# Mutations in a minibinder against a PIN domain-containing protein

The target is a PIN domain-containing protein from Chloroflexota.

Target sequence: MSPFTKPVILDNDVISRLYSAGALRRALEVWPKRSFCITQQVIDETGKWPSKGADLVALLEDLIASENLVSISIDDSSEEEIWTYAELLLQNKLGHGESASIAIASHRGFDIATDDEIARNVCKATCPSVSIFGTGDLLNIAVRDSLMSREEADSIQAKIRRKNKQ

Starting binder sequence: DEDEEEEEIERAERIPERFEEIIEMIEEYSEEDEDDDYFNKNIKRAAEALIRFLARKLKRRSGRDEEIQERFERLYNKLKKYLDEIENQ

A model of the two together, with the target as the first chain:
Amino acid sequence: MSPFTKPVILDNDVISRLYSAGALRRALEVWPKRSFCITQQVIDETGKWPSKGADLVALLEDLIASENLVSISIDDSSEEEIWTYAELLLQNKLGHGESASIAIASHRGFDIATDDEIARNVCKATCPSVSIFGTGDLLNIAVRDSLMSREEADSIQAKIRRKNKQ
Amino acid sequence: DEDEEEEEIERAERIPERFEEIIEMIEEYSEEDEDDDYFNKNIKRAAEALIRFLARKLKRRSGRDEEIQERFERLYNKLKKYLDEIENQ
Repeated sequence: MSPFTKPVILDNDVISRLYSAGALRRALEVWPKRSFCITQQVIDETGKWPSKGADLVALLEDLIASENLVSISIDDSSEEEIWTYAELLLQNKLGHGESASIAIASHRGFDIATDDEIARNVCKATCPSVSIFGTGDLLNIAVRDSLMSREEADSIQAKIRRKNKQ
Repeated sequence: DEDEEEEEIERAERIPERFEEIIEMIEEYSEEDEDDDYFNKNIKRAAEALIRFLARKLKRRSGRDEEIQERFERLYNKLKKYLDEIENQ
């Protein structure tokens, strides 16, 4: 069955928040396979973290192998995607993973999940047809669609809030 | 369809101009005080992506777009010089 819902590209901060809450695998696996995408650029950026980057990359690779994530890359992009990606990189307020995610979403018809205010504002200005979700939005939609209980979603969100305060 | 073909040609002519704008931004790099390591990595990534795109365009060789092809060659050479400068730093 072909989904009529756009795939959602996960930005680095959504992944990081869910991972820090111990909930990354659970939050993604309750959805149908292939609901979420991640760019190779974000994976590469994560692998450079000195402390826990290797563990997170291994989890991401496992989620890709199980099809709870789909890996995509700017390297297979159209001319318009490459243009958008390069322009975003040179604005110097976005990482290259965020820039690739926005360029791909705007031209391939995907949506984006990000909690970063700068990335959110850039996306609204660049691609107003792209829906933007926060981490909380993904959890609330999962509850609305009966993929996750309200109690579990609230527990994950509480863990995320505790980490953000520290 | 003549209208669709004309729109595609106009689009293709605008892309080299946007690349020239990006190259000008890169050339102004040393006059703006940014985090060198972070900004240099982004500049390198942008140049590499643009070089790969331009290389694909040059390989296709379009006879009816000879002027656009020459603009792509100039942009490719300019970006290649810039990338070589960054790698020698």

All structures and effects described here are predictions from a structural model, and none has been verified by measurement.

## 1. A46E

A46E, in helix 2 of the binder, is predicted to weaken binding relative to the starting design, which serves as the reference until a variant improves on it. The mutation replaces a methyl group with a longer, negatively charged side chain. Neither design can be placed reliably on the target, so no particular contact explains the loss.

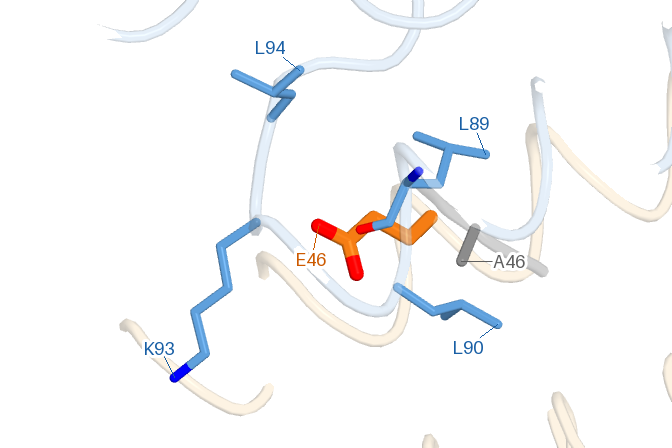
Binder mutation A46E, with the old binder laid onto the new pose, the old side chain in gray, the new one in orange and target L89, L90, K93 and L94 in blue. Each close-up shows one of several predicted models, with close polar atoms joined by dashes; a bond that most other predictions lack is treated as absent in the text.

## 2. R52F

R52F is predicted to diminish binding. Helix 2 of the binder gives up a flexible, positively charged hydrogen-bond donor for an aromatic ring. The binding mode is uncertain with either residue, so a preference for charge here is an inference from the outcome alone.

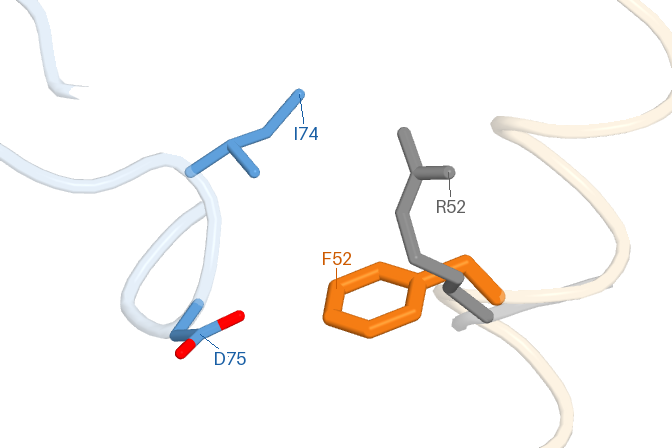
Binder mutation R52F with target I74 and D75, the old binder overlaid on the new pose.

## 3. N42H+K57R

Together, N42H+K57R are predicted to weaken binding. Both lie in binder helix 2, where a small amide becomes an imidazole ring and one positive side chain replaces another. There is no dependable model of the complex, and the loss cannot be assigned to either mutation.

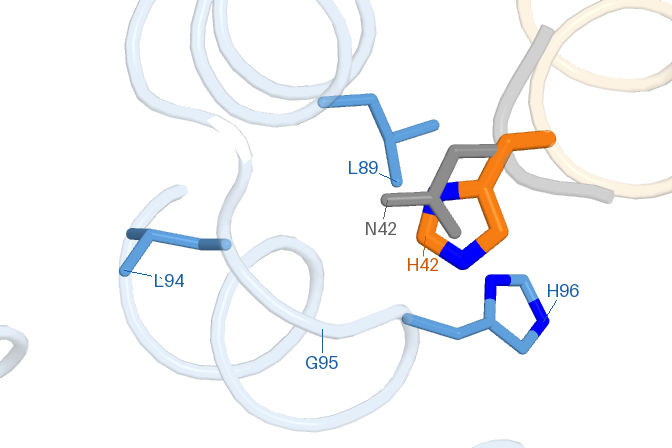
Binder mutation N42H with target L89, L94, G95 and H96.

## 4. A46N

The A46N variant is predicted to diminish binding, and its position on the target is unresolved. Asparagine is neutral, so the earlier loss with glutamate at this helix 2 site is probably not due to charge alone. Both replacements are larger and more polar than alanine.

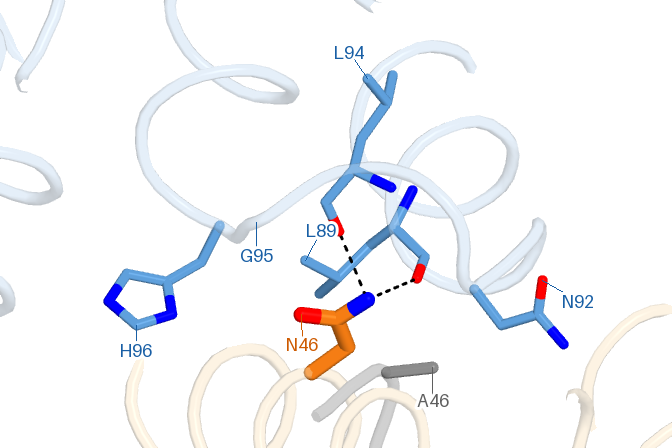
Binder mutation A46N with target L89, N92, L94, G95 and H96, the old binder superimposed on the new pose.

## 5. L50F

L50F, in binder helix 2, is predicted to weaken binding. The side chain stays hydrophobic but becomes larger and more rigid. A ring may fit less well, either within the binder or against the target, but the modelled placement is too uncertain to tell which.

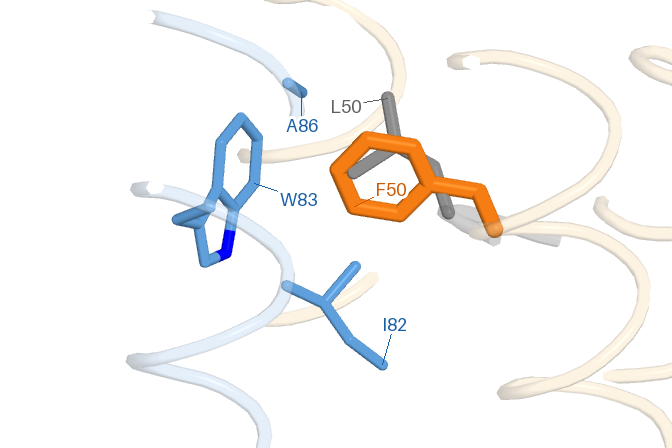
Binder mutation L50F with target I82, W83 and A86.

## 6. E34N+A46Y

The pair E34N+A46Y is predicted to diminish binding. It removes a negative charge from a binder loop and puts a bulky aromatic group on helix 2, without yielding a well-defined complex. The result agrees with a need for a small residue at binder position 46, although E34N may also contribute.

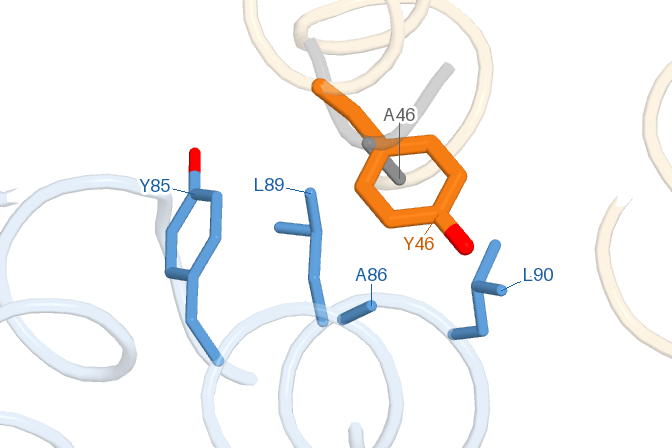
Binder mutation A46Y with target Y85, A86, L89 and L90.

## 7. E21A+Y38G

E21A+Y38G is predicted to leave binding about the same. Both mutations trim the binder, removing a carboxylate from helix 1 and an entire side chain from helix 2. Binder A21 has no consistent contact with the target, and G38 only grazes target N92, so neither offers much new interaction. The starting design remains the reference.

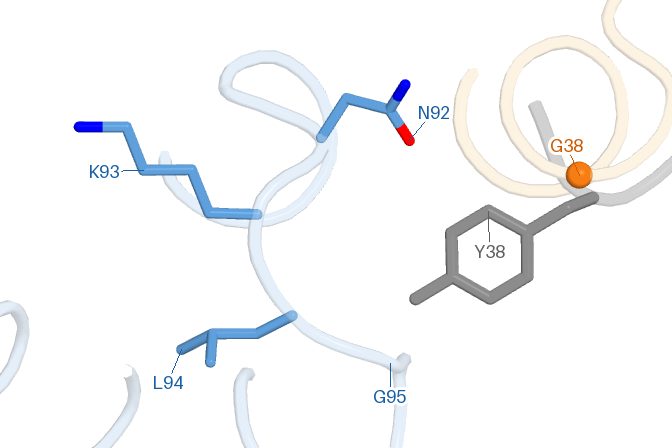
Binder mutation Y38G with target N92, K93, L94 and G95.

## 8. R11Y+R18W

Introducing R11Y+R18W is predicted to weaken binding. Two positive side chains on binder helix 1 become large aromatics. Such rings can bury considerable surface when they meet a matching site, but no trustworthy binding mode emerges here, and the cause of the loss is unknown.

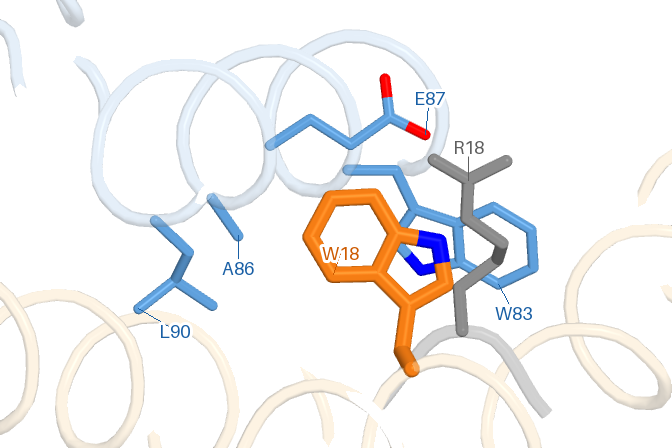
Binder mutation R18W with target W83, A86, E87 and L90, the old binder laid onto the new pose.

## 9. N88S

With N88S, predicted binding is essentially unchanged. One small polar residue replaces another at the end of binder helix 3, and the serine forms no lasting contact with the target. The mutation is not carried forward.

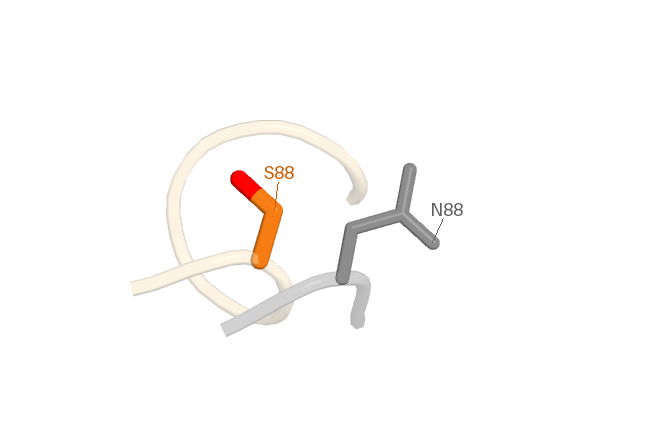
Binder mutation N88S, with no target residue close enough to be drawn.

## 10. R45H+R56E

R45H+R56E is predicted to have little effect on binding. Binder helix 2 loses two arginines, one to a mostly neutral ring and the other to an acid. Despite the shift in charge, the binder still has no settled position on the target. The two effects could each be small or could cancel.

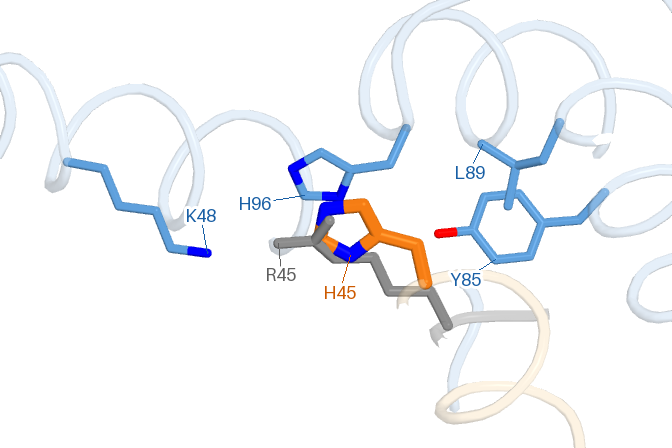
Binder mutation R45H with target K48, Y85, L89 and H96.

## 11. R18Q+E34L

The combination R18Q+E34L is predicted to diminish binding. It neutralizes a positive residue in binder helix 1 and makes an acidic loop position hydrophobic. Earlier variants that altered either position also lost ground, but neither site is mutated alone, and there are no reliable contacts to separate their roles.

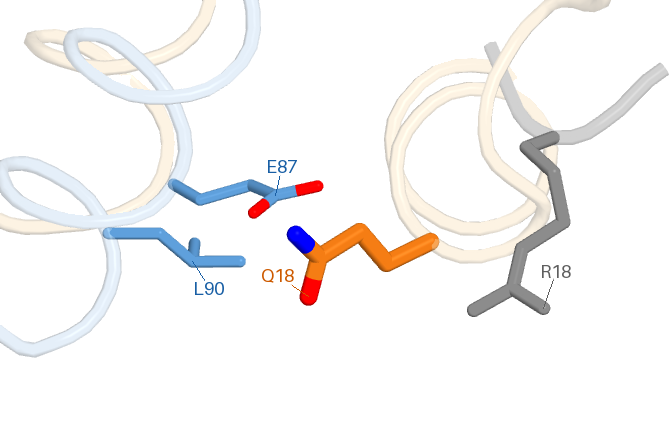
Binder mutation R18Q with target E87 and L90, the old binder overlaid on the new pose.

## 12. R45E

R45E is predicted to strengthen binding greatly, and this variant becomes the reference. Reversing a single charge on helix 2 gives the binder a defined position on the target, which the starting design lacks. Binder E45 forms a hydrogen bond with target Y85 and rests against target Y85, L89 and H96.

A carboxylate is a good acceptor for a tyrosine hydroxyl, and the methylene groups of glutamate can lie against nonpolar neighbors. Target K48 is also nearby and may favor an acid over arginine, although no salt bridge to it is modelled. Histidine at this position, tested alongside R56E, brought no gain, which suggests that the glutamate itself matters beyond the removal of arginine.

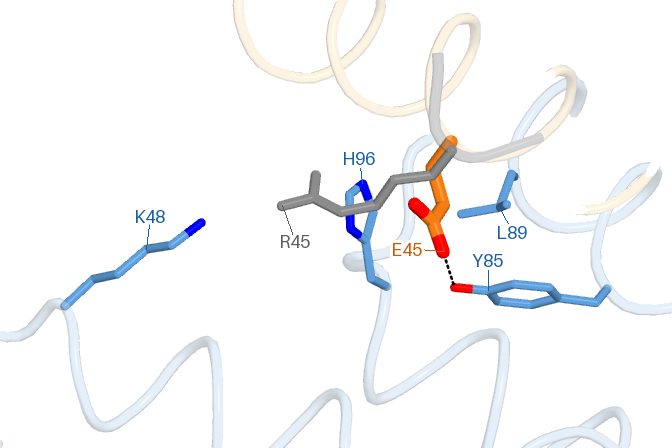
Binder mutation R45E with target K48, Y85, L89 and H96.

## 13. Y29L+F53K

Added to R45E, Y29L+F53K is predicted to boost binding by a large margin, and both mutations are carried forward. On binder helix 1, L29 lies against target L90, as the tyrosine did. On helix 2, F53 lay across target S77, S78, E79 and I82. K53 keeps the packing with E79 and I82 and adds a hydrogen bond to the backbone of S77.

Elsewhere, binder K57 gains a salt bridge with target E79, while binder R18 loses one with target E80 and the backbone of binder K41 loses a hydrogen bond to target H96. Lysine plausibly suits position 53 because its hydrocarbon stem can pack while its charged tip donates a hydrogen bond in acidic surroundings. This variant alone does not show how the gain divides between the mutations.

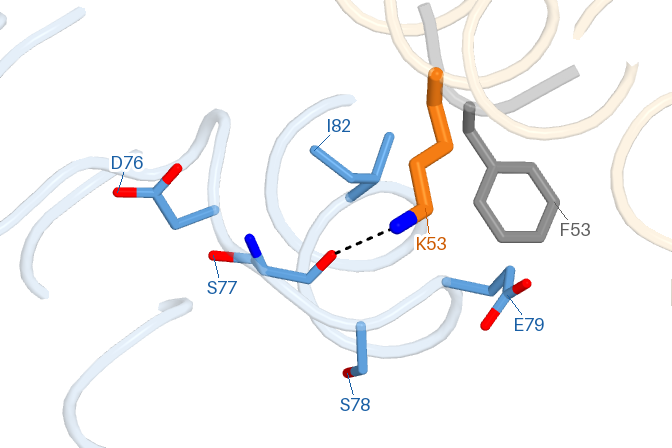
Binder mutation F53K with target D76, S77, S78, E79 and I82.

## 14. L29F+K59Y

L29F+K59Y is predicted to weaken binding severely. In the reference, L29 on binder helix 1 meets target L90, while K59 on helix 2 has no persistent target contact. The variant can no longer be positioned with confidence.

The contacts do not explain a loss this large. Ring size at position 29 is an incomplete explanation, since tyrosine there was compatible with a defined complex. K59Y might disturb the binder's own structure, but its effect is not isolated.

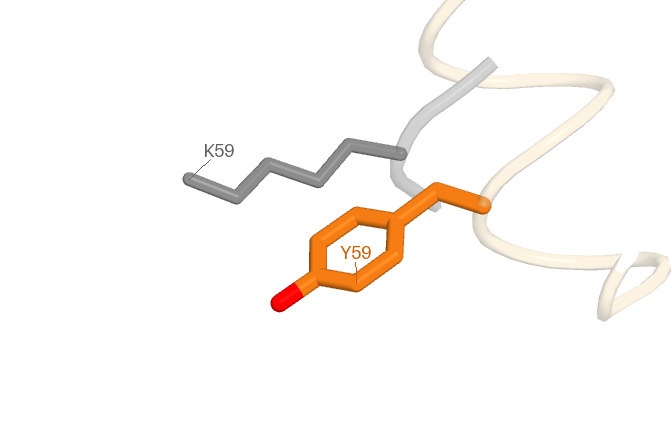
Binder mutation K59Y, with the variant laid onto the earlier design's pose and no target residue near enough to be drawn.

## 15. K53F+K57R

The helix 2 pair K53F+K57R is predicted to diminish binding. Binder F53 still sits against target E79 and I82, but its ring cannot donate the hydrogen bond to the target S77 backbone. Binder R57 only brushes target E79, where lysine formed a salt bridge, so conserving a charge does not guarantee the same interaction.

Contacts on binder helix 1 also shift. I15 and F19 lose their packing with target W83, and R18 loses a salt bridge with target E87. In exchange, the R18 backbone hydrogen-bonds to target W83, F19 meets target I82 and I22 meets target A86, apparently without making up the deficit.

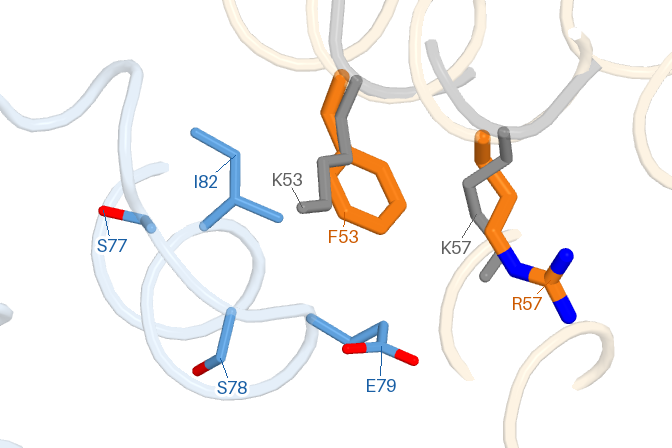
Binder mutations K53F+K57R with target S77, S78, E79 and I82.

## 16. K53F

On its own, K53F is predicted to weaken binding. Packing against target E79 and I82 persists, but the hydrogen bond from position 53 to the target S77 backbone disappears. Binder R56 now bonds to that backbone and binder I22 contacts target A86, yet these additions do not compensate.

This variant isolates position 53 and indicates that F53K supplied at least part of the gain from Y29L+F53K. The likely advantage of lysine is that it combines packing with a positive, hydrogen-bonding tip.

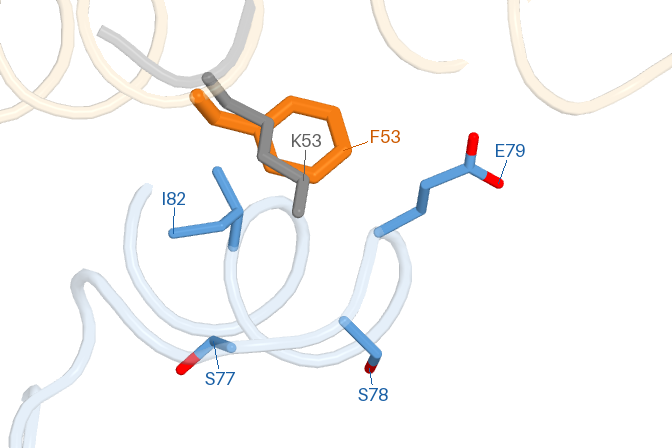
Binder mutation K53F with target S77, S78, E79 and I82.

## 17. Y38K+K53R

Y38K+K53R is predicted to strengthen binding, making this variant the reference. Binder R53 retains the packing with target E79 and I82 and the hydrogen bond to the S77 backbone. It adds a hydrogen bond to the backbone of target D75 and a salt bridge with E79. The broad guanidinium group can probably serve more acceptors at once than the amine of lysine.

Toward the start of helix 2, binder Y38 lay against target K93 and L94 and hydrogen-bonded to the backbone of L94 and G95. K38 stays against L94 and bonds to the K93 backbone instead. Binder D36 and the backbone of binder F39 gain hydrogen bonds to target N92, and F39 moves its packing from target L90 to N92. Binder N42 loses a hydrogen bond to the target L89 backbone. Contacts change around both sites, so neither mutation can take sole credit.

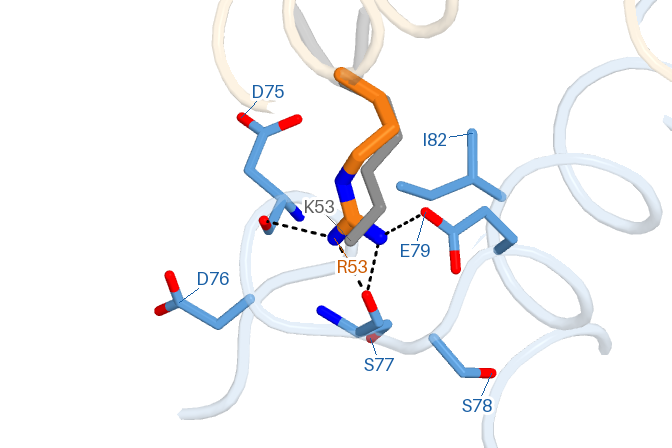
Binder mutation K53R with target D75, D76, S77, S78, E79 and I82.

## 18. N42T+R52K

N42T+R52K is predicted to diminish binding sharply, and the reference is retained. Before mutation, binder N42 lies against target L89 and hydrogen-bonds to target N92, H96 and the L94 backbone, while binder R52 forms a salt bridge with target D75. With these two helix 2 mutations, the complex loses its defined arrangement.

Threonine is branched and lacks the amide that lets asparagine donate and accept through separate atoms. Lysine keeps the charge of arginine but has less reach and fewer donors. Either difference could be responsible, and both readings agree with the earlier losses from N42H+K57R and R52F.

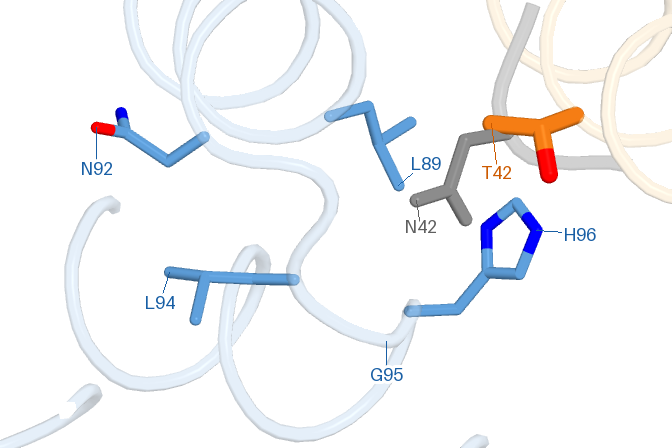
Binder mutation N42T with target L89, N92, L94, G95 and H96.

## The final design

The best design carries Y29L+Y38K+R45E+F53R relative to the start. Together these mutations are predicted to strengthen binding greatly, and the interface is modelled with confidence.

Final binder sequence: DEDEEEEEIERAERIPERFEEIIEMIEELSEEDEDDDKFNKNIKEAAEALIRRLARKLKRRSGRDEEIQERFERLYNKLKKYLDEIENQ

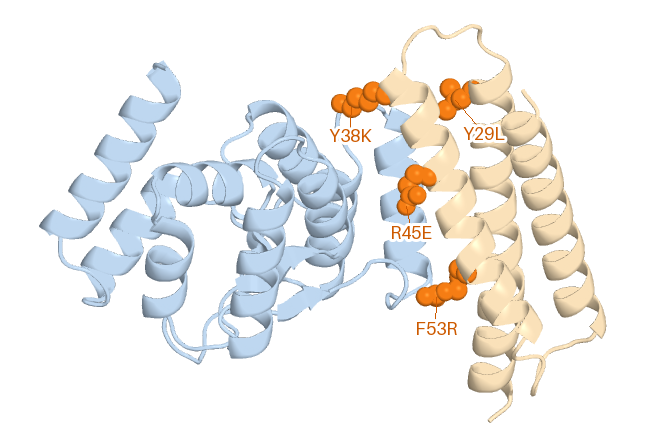
The whole final complex, with the target in pale blue, the binder in pale orange and the side chains that differ from the start as orange spheres.

## What the predictions favor for this target

The predictions favor a binder that covers the target helix around W83 to L90 with nonpolar side chains and meets the flanking loops with polar ones. On binder helix 1, I15, R18, F19 and I22 gather around target W83, R18 pairs with target E87, and I26 and L29 cover target L90. On helix 2, binder A46, A49 and L50 lie against the surface formed by target Y85, A86, L89 and L90.

The best-supported choices are glutamate at binder position 45, which hydrogen-bonds to target Y85, and a long, positive side chain at position 53, which reaches the target S77 backbone and E79. Binder R52, R56 and K57 complete a positive patch facing the acidic target stretch from D75 to E79. At the other end, the target segment from N92 to H96 is met by hydrogen bonds from binder D36, K38, N42 and the F39 backbone.

The predictions disfavor phenylalanine at binder position 53. They also disfavor larger or polar residues at position 46 and phenylalanine at 50 or 52, although these were tested only before the binder had a defined placement. Even mild-looking replacements of binder L29, N42, R52 and K57 call for caution, since each appears in a paired variant predicted to weaken binding.